Researcher: The target is a ribbon-helix-helix protein of the CopG family from Sphingomonas: MYYLAFVYDYPGGFGFVAPDVEGFTAHVETDDFSAAVSEARKVLAAHLTALLDAGGQLPRARSIKDLVAQPDLRPDFEEAITTVMLPALVSSGRTKRVNISLDENTIQLIDQAARERGLTRSAYVAEAAREFV

The starting design is a 70-residue minibinder: MRERAERFLRVLRRRFERLQAKLADFVAEVAASGPPPGDGREDRNTLRAMVFALESLRENLAPLIEVLAQ

In silico complex, binder last:
Amino acid sequence: MYYLAFVYDYPGGFGFVAPDVEGFTAHVETDDFSAAVSEARKVLAAHLTALLDAGGQLPRARSIKDLVAQPDLRPDFEEAITTVMLPALVSSGRTKRVNISLDENTIQLIDQAARERGLTRSAYVAEAAREFV
Amino acid sequence: MRERAERFLRVLRRRFERLQAKLADFVAEVAASGPPPGDGREDRNTLRAMVFALESLRENLAPLIEVLAQ
């Protein structure tokens, strides 16, 4: 599930809001847009995790067709420099043991990447999955 | 720098005001309704989520306001 985010100019970087995730915002001081989106994704993940911990539920993600039709969002579509889609990433705080089957060359790449980062296989896989979504 | 910060601050302020209005409407609706079925957990969770959203937005506004005050 993905939420649409409006992207705005911000001194030294970019500002983000998501109409369907009330209270979420991020401001990232960089001129690297890809890095700014990556950081906004992490901020959203932390926000959604904290929302669930506070007893809330994941907000409904409206389609872009529905959002464009909302009169109260017209200023945001007009003022934003662009939009991006941010994934709904949350952590339960609990781990479960799972078994998966992968190509042996893929397992070697995973283990090499985990070693290079000082991570366990499990930690690397979890981090990589969050970054790729 | 000042003009772009002011634009983003206006966006955030607009969202903050909208959320405050939604909270006020929710509180008024709850007050006008009879006792909820069950223990009221659903209303409490909704209230917590709205308060969480307001607190999150306020925390992000504070650094931006500091920049503009300089």

How does it sit?

Modeller: Its two helices have no reliable placement on the target. All structures and binding effects here, however believable, are computed rather than measured.

Researcher: The first trial changes the binder by p.Arg7Leu + p.Pro63Glu, one replacement in each helix. Neither old residue has dependable contacts. What happens?

Modeller: The pair ranks higher and becomes the baseline, the design that further replacements build on. Leu7 rests against target Glu79, and Glu63 against target His27. Removing proline may steady helix 2, but the two effects cannot be separated.

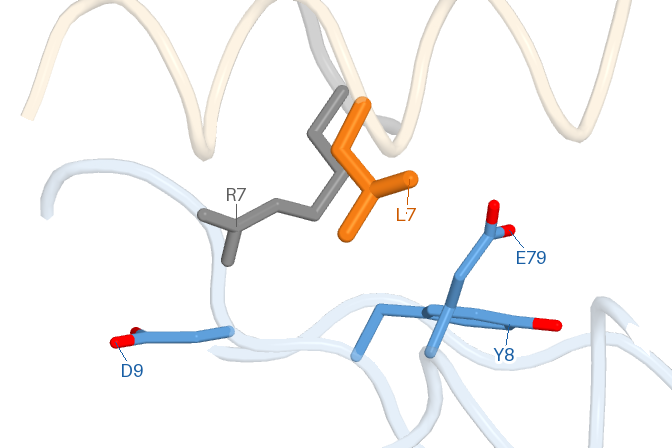
p.Arg7Leu beside target Tyr8, Asp9 and Glu79, with the old side chain gray, the new orange and target residues blue. Dashes in these pictures mark polar contacts in a single prediction; the text follows the consensus of the predictions, so the two can differ.

Researcher: Arg14, in helix 1, forms salt bridges with target Asp76 and Glu79. What about p.Arg14Val?

Modeller: It ranks far lower and is dropped. The binder loses its defined placement, probably because valine cannot pair with those acids.

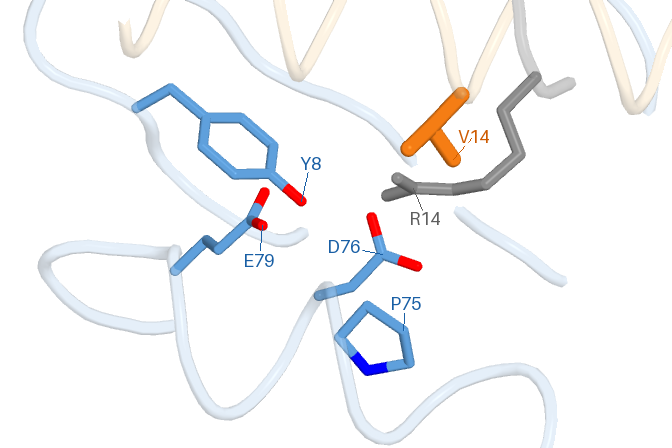
p.Arg14Val near target Tyr8, Pro75, Asp76 and Glu79.

Researcher: And p.Arg15Pro + p.Lys22Arg + p.Asn60Ser? Arg15 touches target Val17 and hydrogen-bonds to the target's Ala18 backbone, Lys22 pairs with target Glu22, and Asn60 meets target Thr25.

Modeller: The set is predicted to be strongly deleterious, so the baseline stays. No trustworthy arrangement remains. Proline may disrupt helix 1, though the other replacements could contribute.

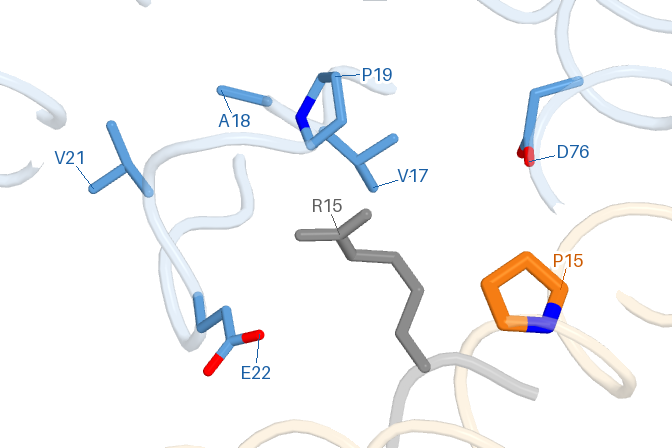
p.Arg15Pro, laid onto the earlier design's pose, near target Val17, Ala18 and Asp76.

Researcher: Val67, in helix 2, grazes target Tyr10 and Glu29. How does p.Val67Leu fare?

Modeller: It is predicted to be neutral and is not kept. Leucine only brushes target His27 and Glu29, so its extra carbon apparently adds little.

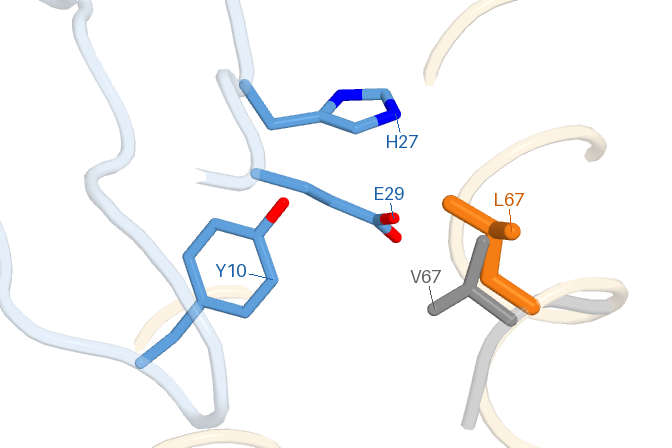
p.Val67Leu beside target Tyr10, His27 and Glu29.

Researcher: What of p.Asp25Ala, at a helix 1 position without lasting target contact?

Modeller: It ranks about level, so Asp25 stays. Alanine also finds no steady partner, as expected outside the interface.

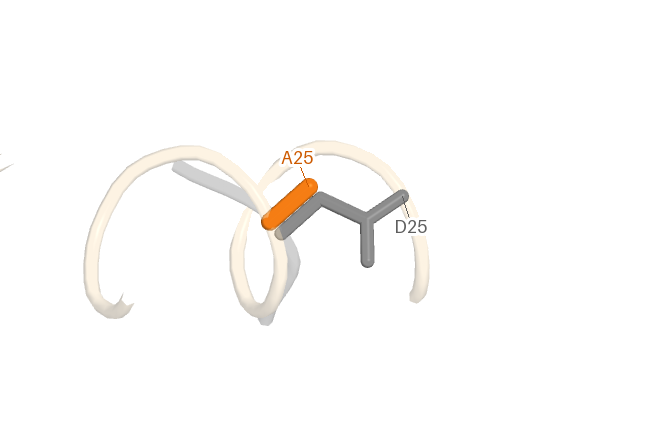
p.Asp25Ala, with no target residue close enough to draw.

Researcher: Ser56, in helix 2, lies against target Gly23. What does p.Ser56Ala do?

Modeller: The ranking hardly moves, and serine is retained. Alanine keeps that contact, suggesting either small residue fits. Gains elsewhere include a hydrogen bond from Asn60 to target Thr25, while Glu63 leaves target His27.

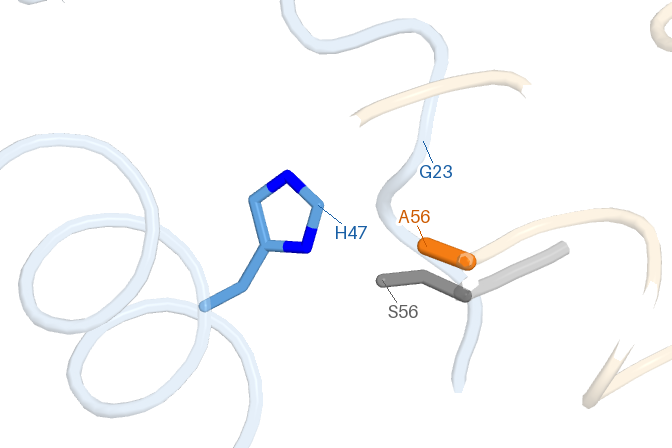
p.Ser56Ala near target Gly23 and His47.

Researcher: Phe8, in helix 1, sits among target Tyr8, Tyr10, Gly15 and Phe16. What about p.Phe8Ile?

Modeller: It is inferior by the score and is discarded. The docking becomes uncertain. A branched aliphatic side chain probably cannot cover these strands as a flat ring does.

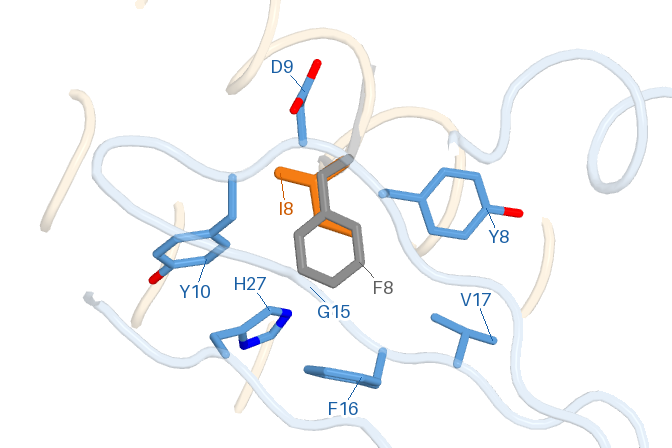
p.Phe8Ile among target Tyr8, Tyr10, Gly15 and Phe16.

Researcher: One helical turn along, Val11 touches target Tyr8 and Val17. And p.Val11Ser?

Modeller: This is predicted to be beneficial and joins the baseline. Serine still touches target Tyr8 and hydrogen-bonds to target Asp76. A hydroxyl plausibly suits this acidic border better than a methyl group.

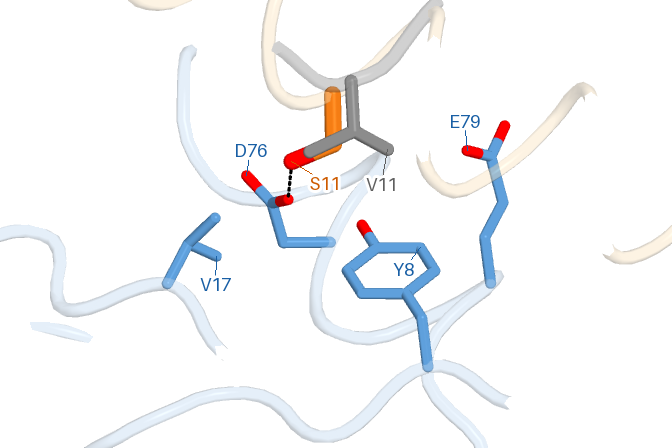
p.Val11Ser near target Tyr8, Val17 and Asp76.

Researcher: Leu64, in helix 2, leans on target Tyr10. How does p.Leu64Phe compare?

Modeller: It ranks higher and is carried forward. Phenylalanine reaches both Tyr10 and His27 on the target, probably filling the space between their rings. Binder Arg4 also gains a hydrogen bond to the target's Glu79 backbone.

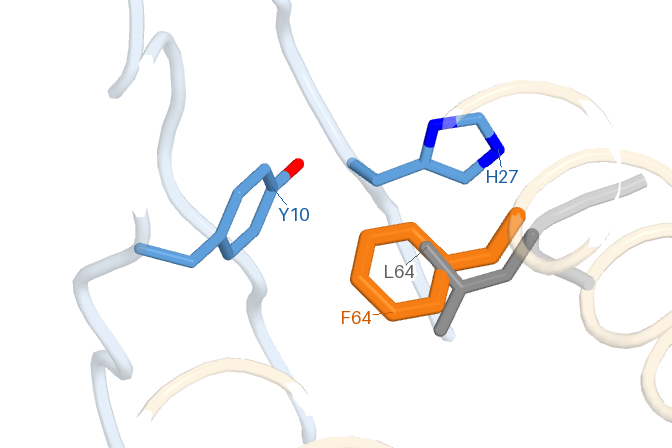
p.Leu64Phe beside target Tyr10 and His27.

Researcher: Take p.Arg18Lys + p.Ala53Ser + p.Val67Leu. Arg18 pairs with target Asp72, Ala53 skims target Glu22 and Gly23, and Val67 now rests on target Glu29.

Modeller: The trio is superior by the score, and all three are kept. Lys18 preserves the salt bridge, Ser53 grazes target Gly23, His47 and Leu51, and Leu67 stays on target Glu29. Binder Ala5 gains target Tyr10. These modest shifts do not clearly explain the result, and p.Val67Leu alone is neutral on an earlier baseline.

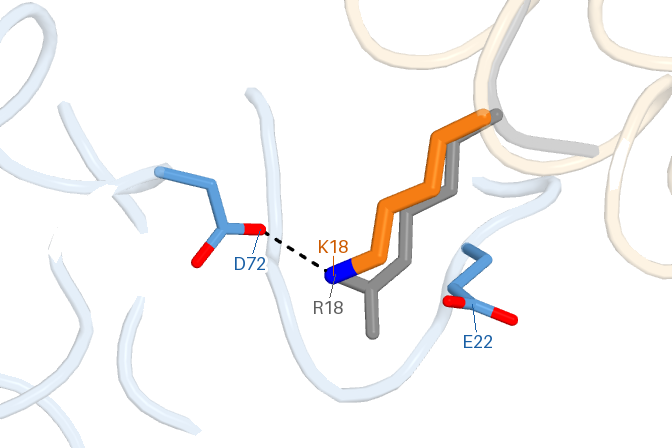
p.Arg18Lys near target Glu22 and Asp72.

Researcher: Arg2, in the binder's opening loop, has no regular partner. What comes of p.Arg2Asp?

Modeller: It ranks higher and enters the baseline. Asp2 takes over contact with target Pro11 from binder Met1. Aspartate often stabilizes the start of a helix, which may matter here.

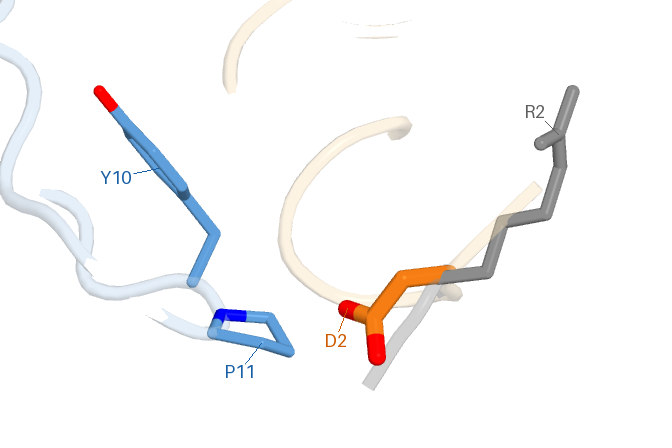
p.Arg2Asp beside target Tyr10 and Pro11.

Researcher: What about p.Leu7Phe + p.Arg14Leu + p.Leu19Thr in helix 1? Leu7 touches target Tyr8 and Glu79, Arg14 meets target Pro75 and Asp76, and Leu19 contacts target Glu22.

Modeller: Together they rank lower and are set aside. Phe7 keeps the same partners, Leu14 has none, and Thr19 only skims target Glu22. The lost salt bridge to target Asp76 is a likely cause, consistent with p.Arg14Val, but it is not isolated here.

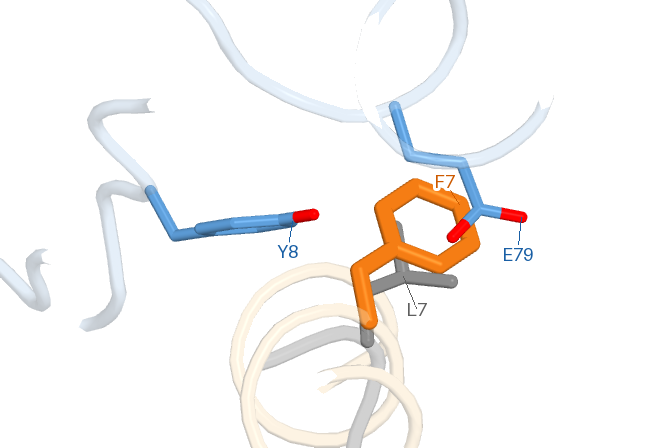
p.Leu7Phe near target Tyr8 and Glu79.

Researcher: Arg15 now touches target Val17 and forms a salt bridge with target Asp76. And p.Arg15His?

Modeller: The prediction is neutral, leaving arginine in place. Histidine contacts target Val17 and Pro19 and hydrogen-bonds to target Asp76, perhaps compensating for the salt bridge.

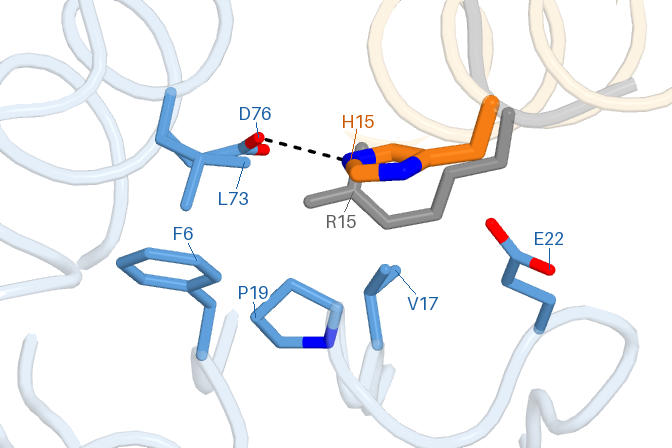
p.Arg15His near target Val17, Pro19 and Asp76.

Researcher: Leu57, in helix 2, rests on target Thr25. What does p.Leu57Ile give?

Modeller: It roughly ties with the baseline and is not adopted. Isoleucine touches target Gly23 as well as Thr25, and its similar bulk seems to serve equally.

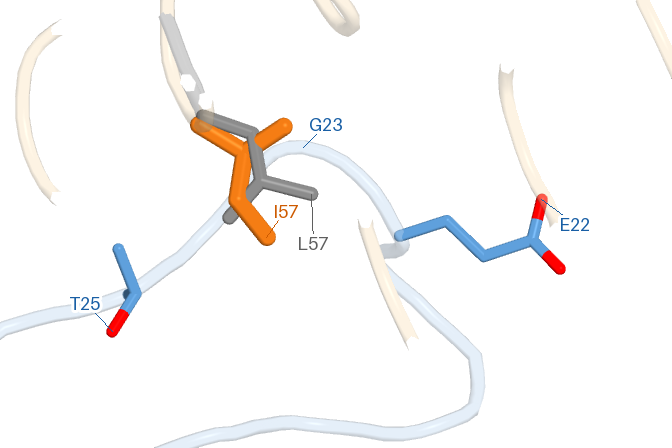
p.Leu57Ile beside target Glu22, Gly23 and Thr25.

Researcher: Leu68, near the end of helix 2, lacks a consistent target contact. What about p.Leu68Met?

Modeller: It is predicted to be neutral, so leucine remains. Methionine reaches target Tyr10 while binder Phe8 loses it, possibly an even trade.

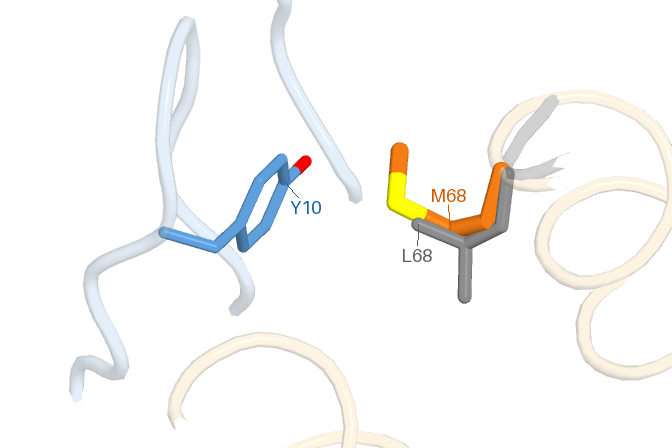
p.Leu68Met beside target Tyr10.

Researcher: Consider p.Phe8Tyr + p.Ser11Gly + p.Ser53Tyr. Phe8 contacts target Tyr8, Tyr10, Gly15, Phe16 and His27. Ser11 meets target Tyr8 and Asp76, and Ser53 brushes target Gly23 and Leu51.

Modeller: This is far inferior by the score, and none is kept. Binder Tyr8 loses target Phe16 but hydrogen-bonds to target His27 and the target's Ala26 backbone. Gly11 loses the hydrogen bond to target Asp76, and Tyr53 lies against target Glu22 and Leu51. Glycine may loosen the helix, or burying a hydroxyl may be costly, but no single cause is established.

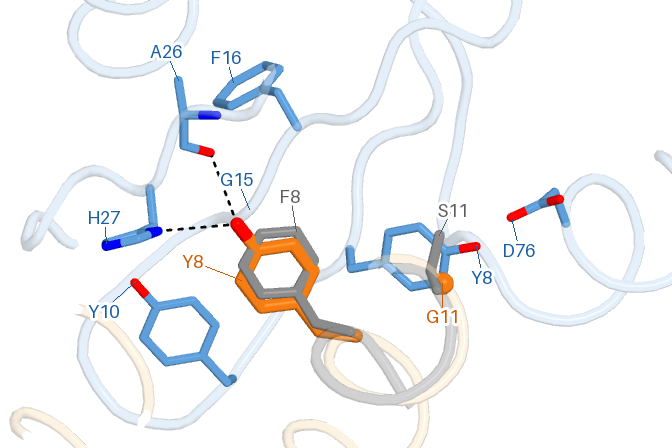
p.Phe8Tyr + p.Ser11Gly among target Tyr8, Tyr10, Ala26, His27 and Asp76.

Researcher: In helix 2, Leu57 touches target Thr25, and Phe64 spans target Tyr10 and His27. How does p.Leu57Val + p.Phe64Pro fare?

Modeller: It ranks much lower, and the baseline holds. Val57 shifts to target Gly23, Pro64 retains only target Tyr10, and binder Arg4 loses its hydrogen bonds to the target backbone. Proline probably contributes by removing the aromatic ring and straining the helix.

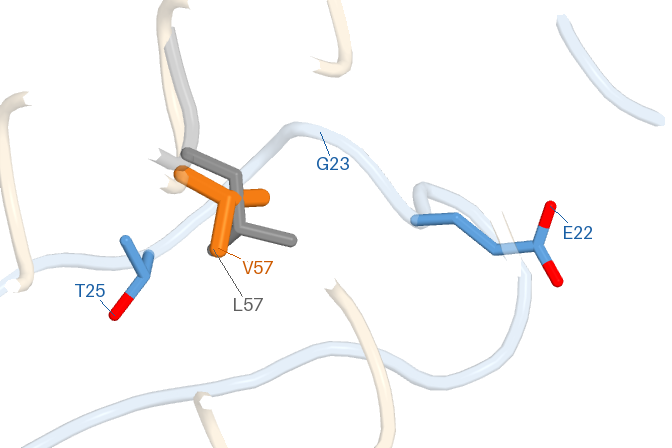
p.Leu57Val near target Glu22, Gly23 and Thr25.

Researcher: And p.Arg14His + p.Leu67Asn? Arg14 engages target Pro75 and Asp76, while Leu67 meets target Glu29.

Modeller: The pair is predicted to be severely deleterious and is rejected. The binder can no longer be placed reliably. Histidine, shorter and mostly uncharged, probably cannot replace the salt bridge, although Asn67 may share responsibility.

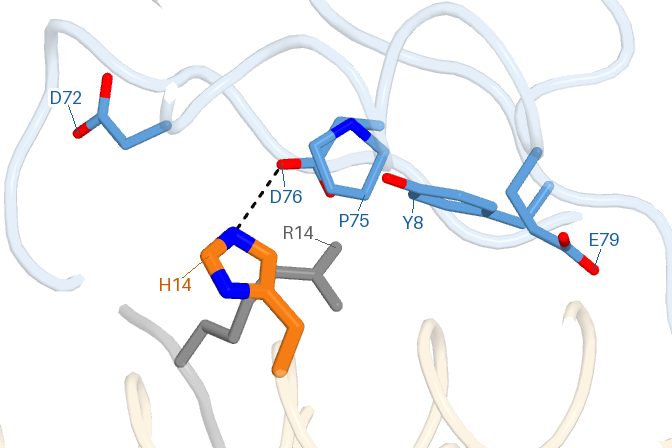
p.Arg14His near target Pro75, Asp76 and Glu79.

Researcher: Leu19, in helix 1, lies against target Glu22. What about p.Leu19Phe?

Modeller: It ranks about the same and is not retained. The ring keeps that partner while helix 2 contacts reshuffle, apparently without net benefit.

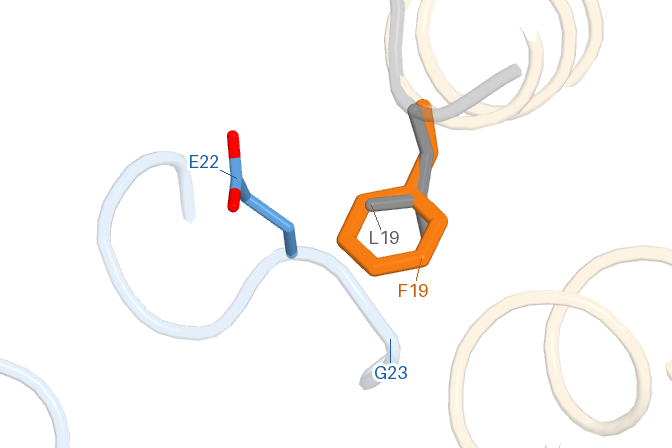
p.Leu19Phe beside target Glu22 and Gly23.

Researcher: Which design is best overall?

Modeller: The one carrying p.Arg2Asp + p.Arg7Leu + p.Val11Ser + p.Arg18Lys + p.Ala53Ser + p.Pro63Glu + p.Leu64Phe + p.Val67Leu. It ranks far higher than the start and has a confidently predicted interface.

Its sequence is: MDERAELFLRSLRRRFEKLQAKLADFVAEVAASGPPPGDGREDRNTLRAMVFSLESLRENLAEFIELLAQ

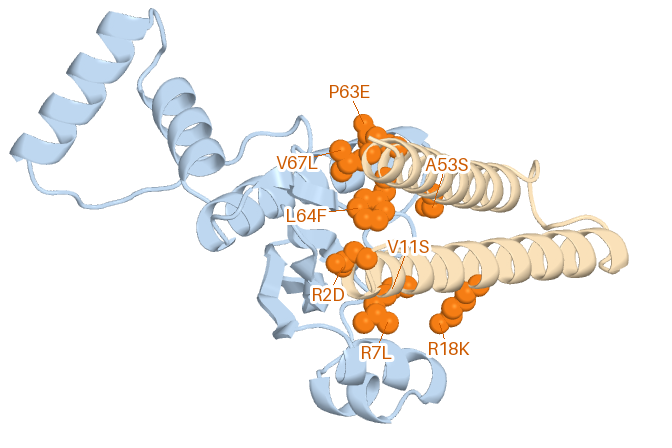
The final complex, with the target pale blue, the binder pale orange and side chains that differ from the start as orange spheres.

Researcher: What does this target want from a binder?

Modeller: The predictions favor aromatic packing on its strands: phenylalanine at binder position 8 among target Tyr8, Tyr10 and Phe16, and another at 64 against target Tyr10 and His27. Binder Leu7 and Glu63, favored as a pair, flank these rings.

They also favor polar partners for the target's acids. Binder Arg14 and Ser11 engage target Asp76, as does position 15 with either arginine or histidine. Binder Lys18 and Lys22 pair with target Asp72 and Glu22. Binder Arg4 on target Asp9, and binder Phe52 on the target helix around Leu51, extend the modelled interface, though neither is varied.

They disfavor losing the charge at binder position 14 or the ring at 8, and combinations that put proline or glycine into the contacting helices. Conservative replacements at 56, 57 and 68 change little, so an extra contact alone is no reason to expect tighter binding.